Designing a minibinder against Legionella VirK

A proline flanked by two histidines marks a loop at the binding site on VirK, a protein from Legionella. The rest of the site spans several strands and loops, and the starting binder is an 86-residue protein with three helices. Every structure, outcome and statement about binding here comes from computation, not experiment.

Target sequence, possibly a single domain: MRISVLNHTGILFLSLVTHAASAQTTLISNYNQLVTALERGDDVKAILHFDKCSLDPNSAASHILPKLKGASTRFNFNEYTHYKLQVDDQQKDIIVTSITMLIEHPHGEFWNNYARLRIFEDNSAELHVAYYDPLTDEKQLGMDWSCHLSNGNDGNGIMIFDASN

Starting binder: MRFRTREEVREYLREFLEESRDVLEEYRRLVREGDEDDEERIEELDDDIYALMMIANLMNRYSEDGEPDQELLRWFVREVRRIRHQ

Structure prediction before any mutation:
């Protein structure tokens, strides 16, 4: 018979942790708040509303704009780059996030569908969406939107939320 | 802030497909019955179909993490293919 000397240490940390923790979202109203949240490691999400952004008229398929009414997409910032971009004689602070997906097209081929969101320190933003031939890496079609961060009630097309609280 | 559900996105994609039906049906008609004078128009319509697919793929990122729903995208591809090719 083996007697454990750990009977008094058998009082485990029985933690009854009752958490009424609710995930809350807080609007990030400007670039500086965005940078602060990202550098803290917060869970940041963005919703981009296409019909509240301006499509570059030189973009392919610009006549489909009425079909995009009410359309939106999401970005997360799990992978992002924060850097200073030299433009002319000034540095501009910028956050960039992107995705690339290989998707099937109805022609039976697969494409690299690339989307890049750039957010600038002046609260402006750019969305570049394109597909590339996976064999040649040539751009086949591109659409470029100009957007602006929303402060909540200004009709601007990008709403950014801190989902971490 | 309220994120769209999978079913809300699917319903929007269905509406998007219906609003785009004229593009898909014109493409099918011109490919079947067109001539060399229609080649530029066919290319414009093909670009429209690519743009529809790019936007559908982006809308397909409705989860809290922004991850694509591959089943919903495949469904949309099949519907576009069906309308375009019969």
């Amino acid at each position: 018979m083996r007697i454990s000397v750990l009977n008094h240490t058998g009082i485990l940390f029985l933690s009854l942790v009752t958490h009424a923790a609710s995930a809350q979202t807080t609007l990030i109203s400007n670039y500086n708040q965005l940078v602060t949240a990202l550098e803290r490691g917060d869970d940041v999400k963005a919703i981009l509303h296409f019909d509240k952004c301006s499509l570059d008229p030189n973009s392919a398929a610009s006549h489909i704009l009425p079909k995009l009414k009410g359309a939106s997409t999401r970005f997360n910032f799990n992978e992002y780059t924060h850097y200073k971009l030299q433009v002319d004689d000034q540095q501009k602070d910028i956050i960039v996030t992107s995705i690339t997906m290989l998707i099937e097209h109805p022609h039976g081929e697969f494409w690299n569908n690339y989307a890049r969101l750039r957010i600038f320190e002046d609260n402006s933003a750019e969305l570049h969406v394109a597909y590339y031939d996976p064999l040649t890496d040539e751009k086949q079609l591109g659409m470029d939107w100009s957007c602006h961060l929303s402060n909540g009630n200004d009709g601007n097309g990008i709403m950014i939320f801190d989902a971490s609280n | 802030m309220r994120f769209r559900t999978r079913e809300e996105v699917r319903e929007y994609l269905r509406e998007f497909l219906e609003e785009s039906r004229d593009v898909l049906e014109e493409y099918r008609r011109l490919v079947r019955e067109g001539d060399e004078d229609d080649e530029e128009r066919i290319e414009e319509l093909d670009d429209d179909i690519y743009a529809l697919m790019m936007i559908a793929n982006l809308m397909n990122r409705y989860s809290e993490d922004g991850e694509p729903d591959q089943e919903l995208l495949r469904w949309f591809v099949r519907e576009v293919r069906r309308i375009r090719h019969q």

Each variant is made from the current lead, initially the starting binder, and compared with it. Replaced residues always belong to the binder, and the partners they touch belong to the target.

What happens with Tyr27→Ala/Ser63→Thr? Tyr27, in helix 1, grazes His107, while Ser63, in a loop, hydrogen bonds to Arg74 through the backbone. The modelled interaction gets much weaker, and no reliable pose emerges. Removing a ring or adding a branched side chain might disturb the binder's shape, but these modest contacts do not explain so large a loss.

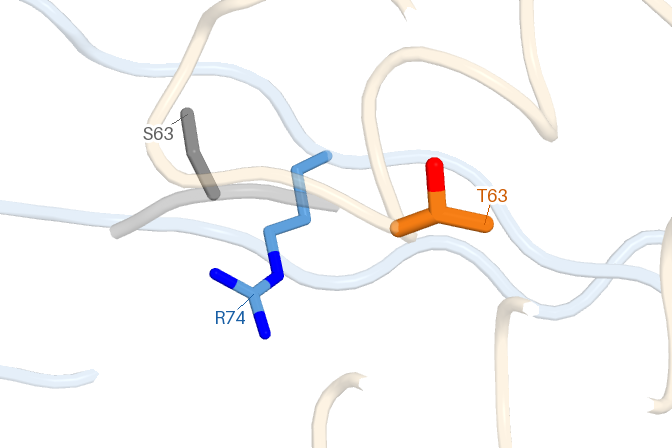
Ser63→Thr laid onto the earlier pose beside target Arg74, with the old side chain gray, the new one orange and target residues blue. Dashes in these pictures mark polar contacts in a single prediction; the text goes by what most predictions agree on, which may be fewer bonds.

How does Ile49→Met/Leu58→Lys fare? Both sit in helix 2, where Ile49 brushes His105 and Leu58 rests against Phe50 and Val129, with a backbone hydrogen bond to Thr73. The variant comes out far behind in the prediction and cannot be placed confidently. Burying lysine's charge among nonpolar side chains is a plausible cause.

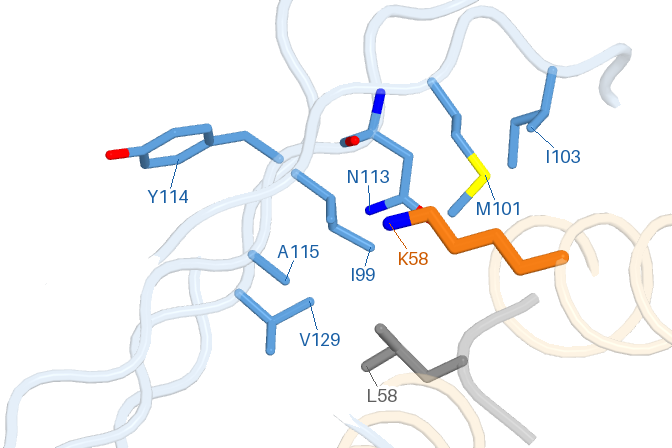
Leu58→Lys laid onto the earlier pose, near target Met101, Ile103 and Val129.

What follows from Phe16→Ile/Tyr50→Glu/Leu58→Ile? Phe16, in helix 1, touches Lys67 and Leu68; Tyr50, in helix 2, meets His105, His107, Trp111 and Tyr131; Leu58 meets Phe50 and Val129. The combination is expected to reduce affinity greatly. Ile16 has no lasting partner, and Glu50 hydrogen bonds to His105 but leaves His107 and Tyr131. Ile58 keeps leucine's partners, so the damage may be shared or may involve a fit that contacts do not reveal.

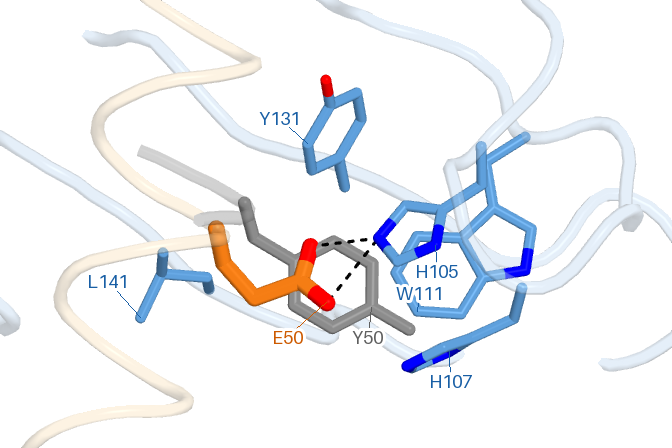
Tyr50→Glu with target His105, His107, Trp111, Tyr131 and Leu141.

What does Phe16→Leu/Leu52→Asp do? Phe16 lies against Lys67 and Leu68, and Leu52, in helix 2, only skims Lys67. This variant is inferior by the score. Leu16 loses Leu68, and Lys67 forms salt bridges with binder Asp52 and Asp48 while releasing binder Glu19 and Asp22. The new charge pairs may not repay the loss of nonpolar surface.

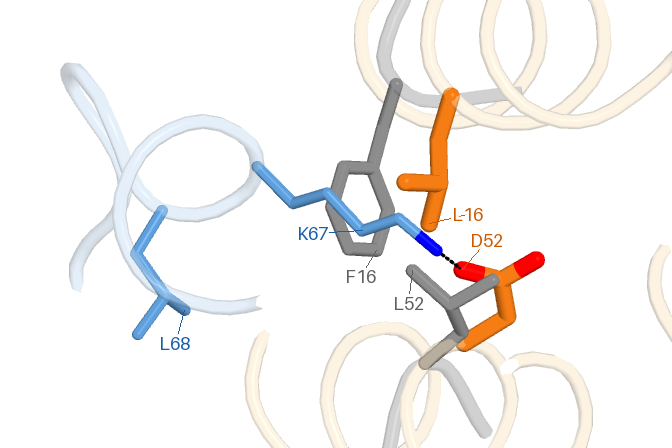
Phe16→Leu/Leu52→Asp with target Lys67 and Leu68.

Where does Glu19→Ala/Leu58→His lead? Glu19, in helix 1, has a backbone hydrogen bond with Lys67, and Leu58 nestles against Phe50 and Val129. The pair is predicted to destabilize the complex severely, leaving no trustworthy pose. A polar, rigid ring probably suits leucine's nonpolar niche poorly, although Ala19 could contribute.

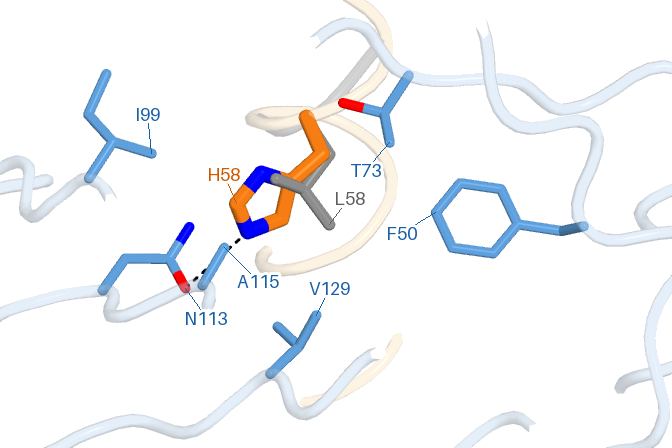
Leu58→His near target Phe50, Thr73 and Val129.

What comes of Tyr50→Asp/Met54→Phe/Asp65→Ala? Tyr50 sits among the target's rings, and Met54, in helix 2, reaches Val129, Ala130, Tyr131, Leu141 and Met143. Loop residue Asp65 has a salt bridge with Lys45 and a backbone hydrogen bond with Asn76. The modelled interaction gets weaker. Asp50 hydrogen bonds to His105, Phe54 gains Asn113 but loses Ala130, Leu141 and Met143, and Ala65 makes no stable contact. Either methionine's flexible fit or the salt bridge may be missed.

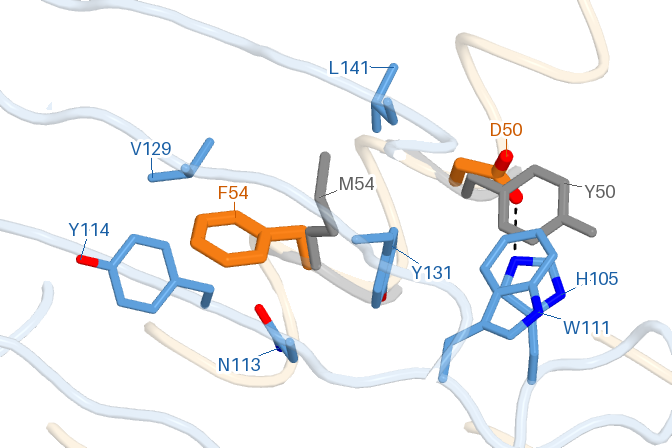
Met54→Phe/Tyr50→Asp with target His105, Trp111, Val129, Tyr131 and Leu141.

What is the effect of Met1→Val/Tyr50→Phe? Met1, at the binder's tip, touches Phe161, and Tyr50 contacts His105, His107, Trp111 and Tyr131. Predicted affinity is about unchanged, and the lead stays. Val1 touches Met159 as well as Phe161, while Phe50 of the binder keeps all of tyrosine's partners except Trp111. The hydroxyl appears dispensable here.

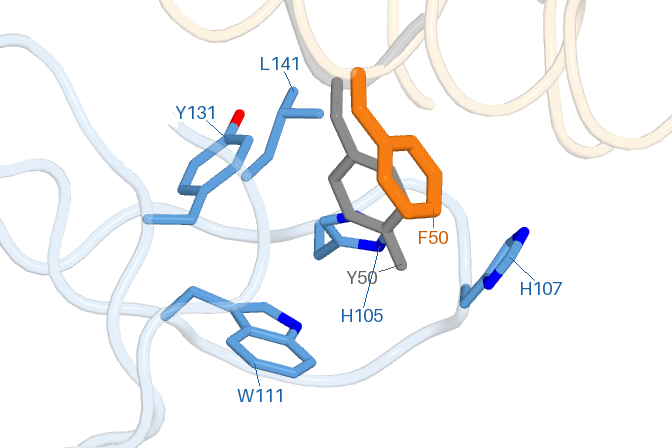
Tyr50→Phe with target His105, His107, Trp111 and Tyr131.

How about Ile55→Thr/Val77→Leu? Ile55, in helix 2, fits against Leu68 and Trp145, and Val77, in helix 3, against Glu104 and Pro106. The variant falls behind in the prediction. Thr55 trades both partners for Leu65, and Leu77 keeps only Glu104. A smaller, more polar residue at 55 probably covers this hydrophobic patch less well, though the replacements cannot be separated.

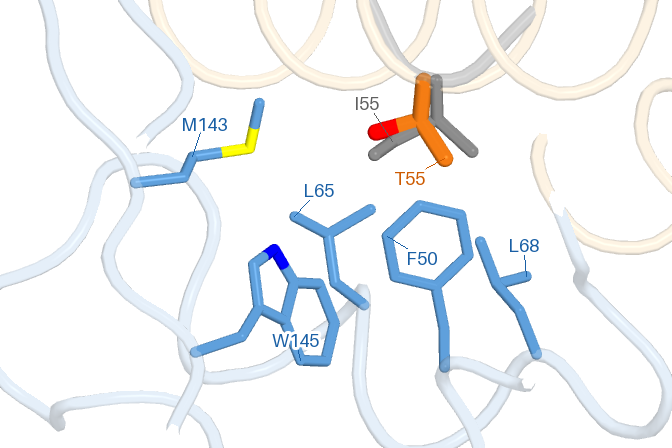
Ile55→Thr with target Leu65, Leu68, Met143 and Trp145.

What does Tyr50→Phe/Leu73→Val bring? Tyr50 adjoins His105, His107, Trp111 and Tyr131, while Leu73, in helix 3, leans on Ile103. These replacements are expected to reduce affinity. Position 50 swaps His107 for Leu141, Val73 falls short of the target, and binder Asn57 loses Met101. Since phenylalanine at 50 was tolerated earlier, the shorter valine is the likelier cause.

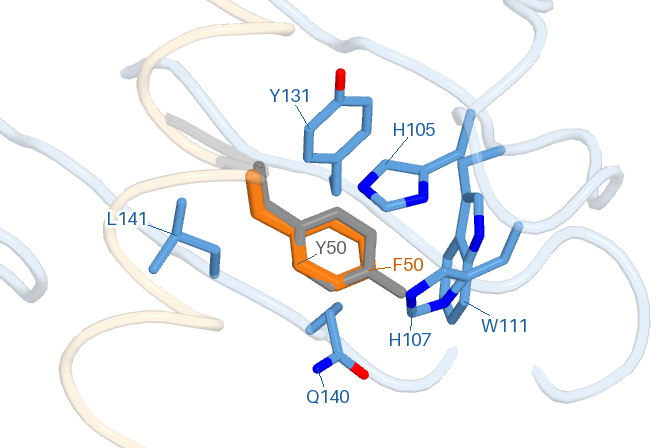
Tyr50→Phe with target His105, Trp111, Tyr131 and Leu141.

How does Tyr50→Asp/Arg84→Ile compare? Tyr50 occupies the ring cluster, and Arg84, in helix 3, touches Pro106 and hydrogen bonds to His107. The score is roughly level, so neither replacement is kept. Asp50 hydrogen bonds to His105 and still meets Trp111 and Tyr131. Ile84 only grazes the loop, while binder Tyr27 settles against His107. These new contacts may offset the lost ones.

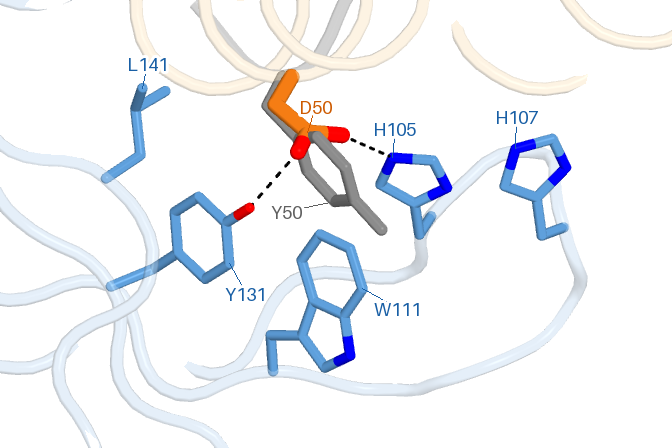
Tyr50→Asp with target His105, His107, Trp111 and Tyr131.

What results from Met1→Ile/Ile55→Ala/Met59→Leu? Met1 touches Phe161, Ile55 covers Leu68 and Trp145, and Met59, in helix 2, rests on Ala71. The variant is far inferior by the score, with no dependable pose. Alanine would leave a gap at 55, which fits the earlier setback with threonine, but the other replacements may share the blame.

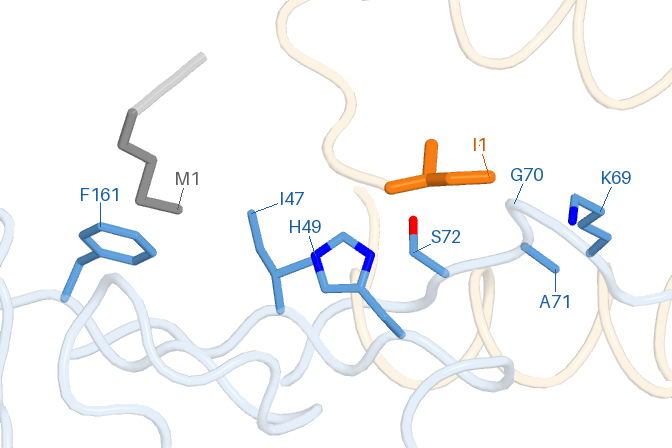
Met1→Ile laid onto the earlier pose, near target Ile47, His49 and Phe161.

And Glu19→Ala/Asn57→Asp/Leu58→Asp? Glu19 bonds with Lys67; Asn57, in helix 2, touches Met101 and Ile103 and hydrogen bonds to Asn113; Leu58 faces Phe50 and Val129. The modelled interaction gets drastically weaker, and the binder's position becomes uncertain. Two adjacent carboxylates would probably pay heavily for shedding water against this largely nonpolar surface.

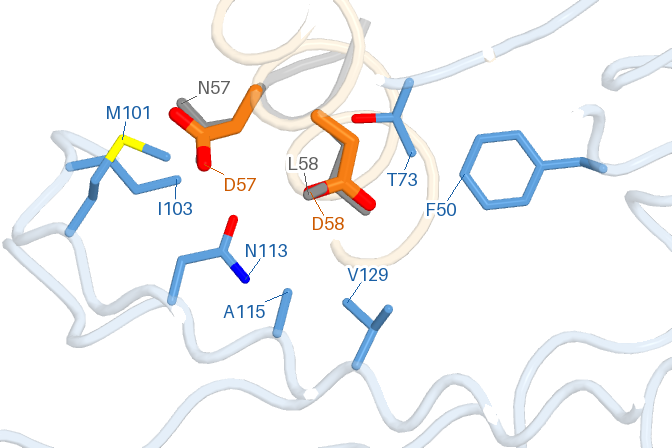
Leu58→Asp/Asn57→Asp laid onto the earlier pose, near target Phe50, Met101, Ile103, Asn113 and Val129.

What changes with Phe16→Val/Asp22→Trp? Phe16 contacts Lys67 and Leu68, and Asp22, also in helix 1, has a salt bridge with Lys67. The prediction is about even, and the lead stands. Val16 retains Leu68, while Trp22 lies against His63 and Ile64. Binder Glu19 also loses Lys67, suggesting that bonds to this lysine are expendable, at least when new packing replaces them.

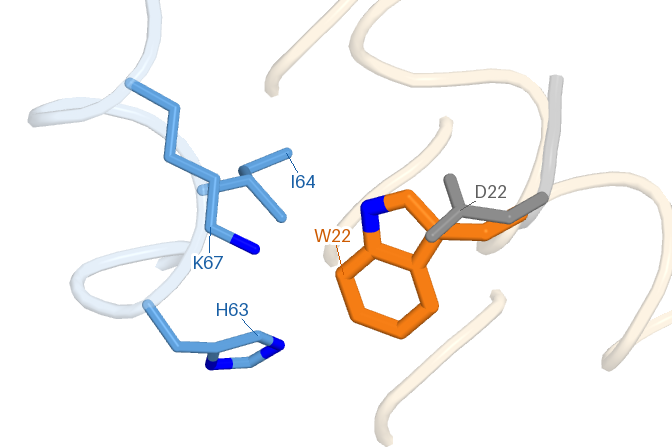
Asp22→Trp with target His63, Ile64 and Lys67.

What does Met59→Ile/Asn60→Ala yield? Met59 touches Ala71, and its helix 2 neighbor Asn60 has no regular partner. The pair is expected to enhance affinity and becomes the current lead. Ile59 still touches Ala71, Ala60 stays clear of the target, and binder Leu73 loses Ile103, so that contact is evidently not essential. The contacts do not explain the gain; alanine's preference for helices or isoleucine's lower flexibility might.

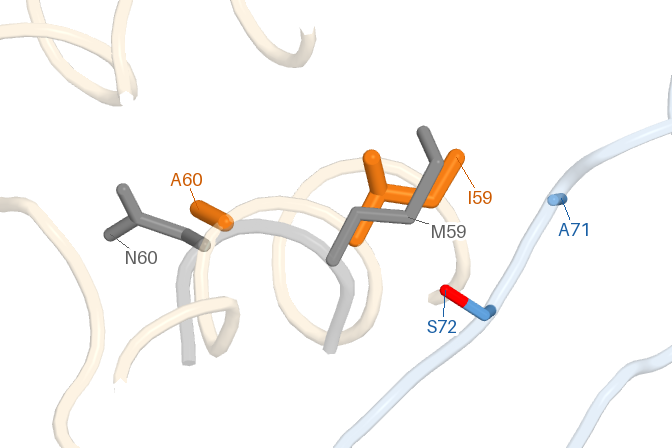
Met59→Ile/Asn60→Ala with target Ala71 and Ser72.

How does Tyr50→Asp/Ser63→Ile turn out? In the current lead, Tyr50 touches His105, His107, Trp111, Tyr131 and Leu141 and hydrogen bonds to Glu109 and Trp111, while Ser63 merely brushes Arg74. The pair is predicted to destabilize the complex. Asp50 bonds to His105 and touches Trp111 and Tyr131, Ile63 makes a backbone hydrogen bond with Arg74, and binder Asp46 loses His107. Aspartate was tolerated before, so tyrosine may matter more in this lead, or the loop may accommodate isoleucine poorly.

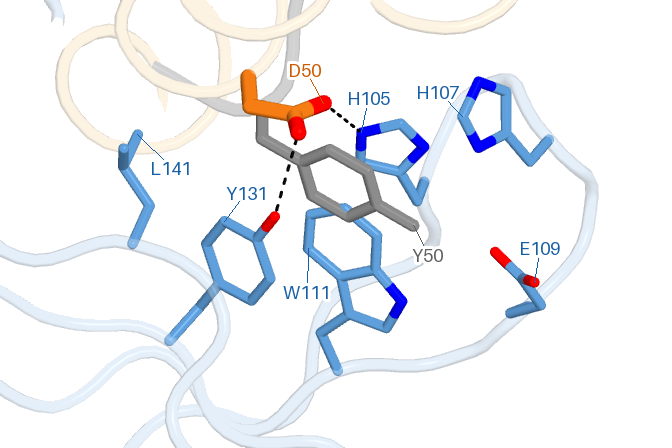
Tyr50→Asp with target His105, His107, Glu109, Trp111 and Tyr131.

What about Arg2→Ala/Arg14→Glu? Arg2, in the opening loop, lightly touches Ile47 and Arg74, while Arg14, in helix 1, makes no sustained target contact. The variant comes out ahead in the prediction, and both replacements carry forward. Ala2 now sits against Ile47, and Glu14 remains off the interface. Removing positive charge near the target's Arg74 may ease repulsion, though neither replacement is tested alone.

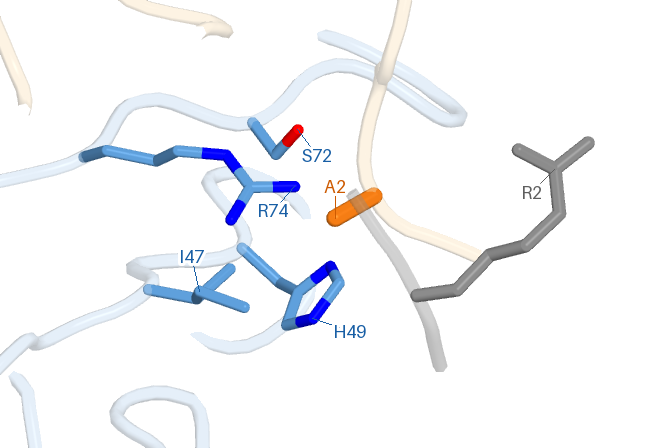
Arg2→Ala near target Ile47 and Arg74, with the old binder laid onto the new pose.

What happens with Val77→Lys/Arg84→Ile/His85→Phe? In helix 3, Val77 touches Glu104, Arg84 touches Pro106 and His107, and His85 has no consistent partner. The modelled interaction gets stronger, and all three are kept. Lys77 forms a salt bridge with Glu104, Ile84 rests on Pro106, and Phe85 meets His107, to which binder Tyr27 now hydrogen bonds. Complementary charge and nonpolar cover probably suit this loop, but no single replacement can take the credit.

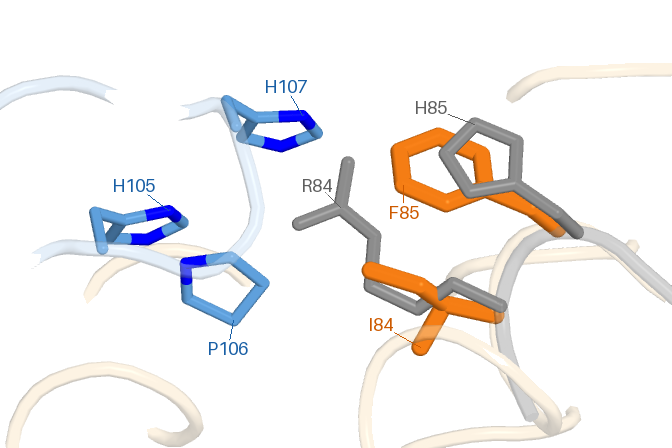
Arg84→Ile/His85→Phe with target His105, Pro106 and His107.

That variant is the best overall, far superior to the start by the score and with a confidently predicted interface. It carries Arg2→Ala/Arg14→Glu/Met59→Ile/Asn60→Ala/Val77→Lys/Arg84→Ile/His85→Phe.

Final binder: MAFRTREEVREYLEEFLEESRDVLEEYRRLVREGDEDDEERIEELDDDIYALMMIANLIARYSEDGEPDQELLRWFKREVRRIIFQ

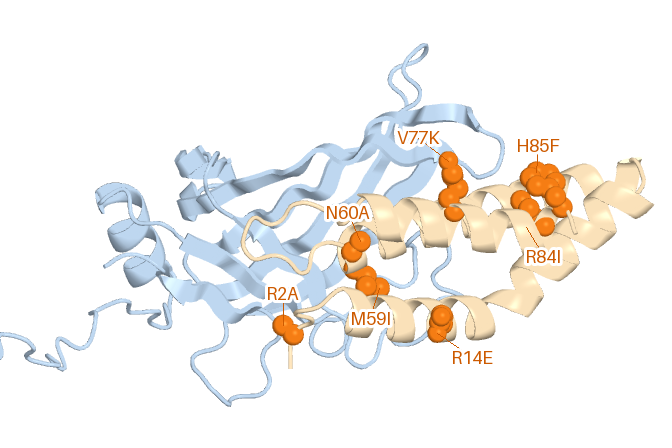
The final complex, with the target pale blue, the binder pale orange and side chains that differ from the start as orange spheres.

The predictions favor a hydrophobic core on binder helix 2: flexible Met54 against the target's Val129, Leu141 and Met143, Ile55 against Leu68 and Trp145, and Leu58 against Phe50 and Met101. Binder position 50 is more forgiving, though tyrosine remains the safest choice among the target's rings. Backbone hydrogen bonds from binder residues 61, 62, 64 and 65 hold the target's Arg74, Lys45 and Asn76.

Around this core, the favored combinations put a positive side chain at binder 77 opposite Glu104, nonpolar ones at 84 and 85 over Pro106 and His107, a small one at 2 beside Ile47, and isoleucine and alanine at 59 and 60. They argue against charged or polar residues at 58, where even isoleucine appears in a poor variant, against shrinking 55 or 73, and against trading nonpolar packing for salt bridges to the target's Lys67. Because every variant combines replacements, these preferences remain inferences.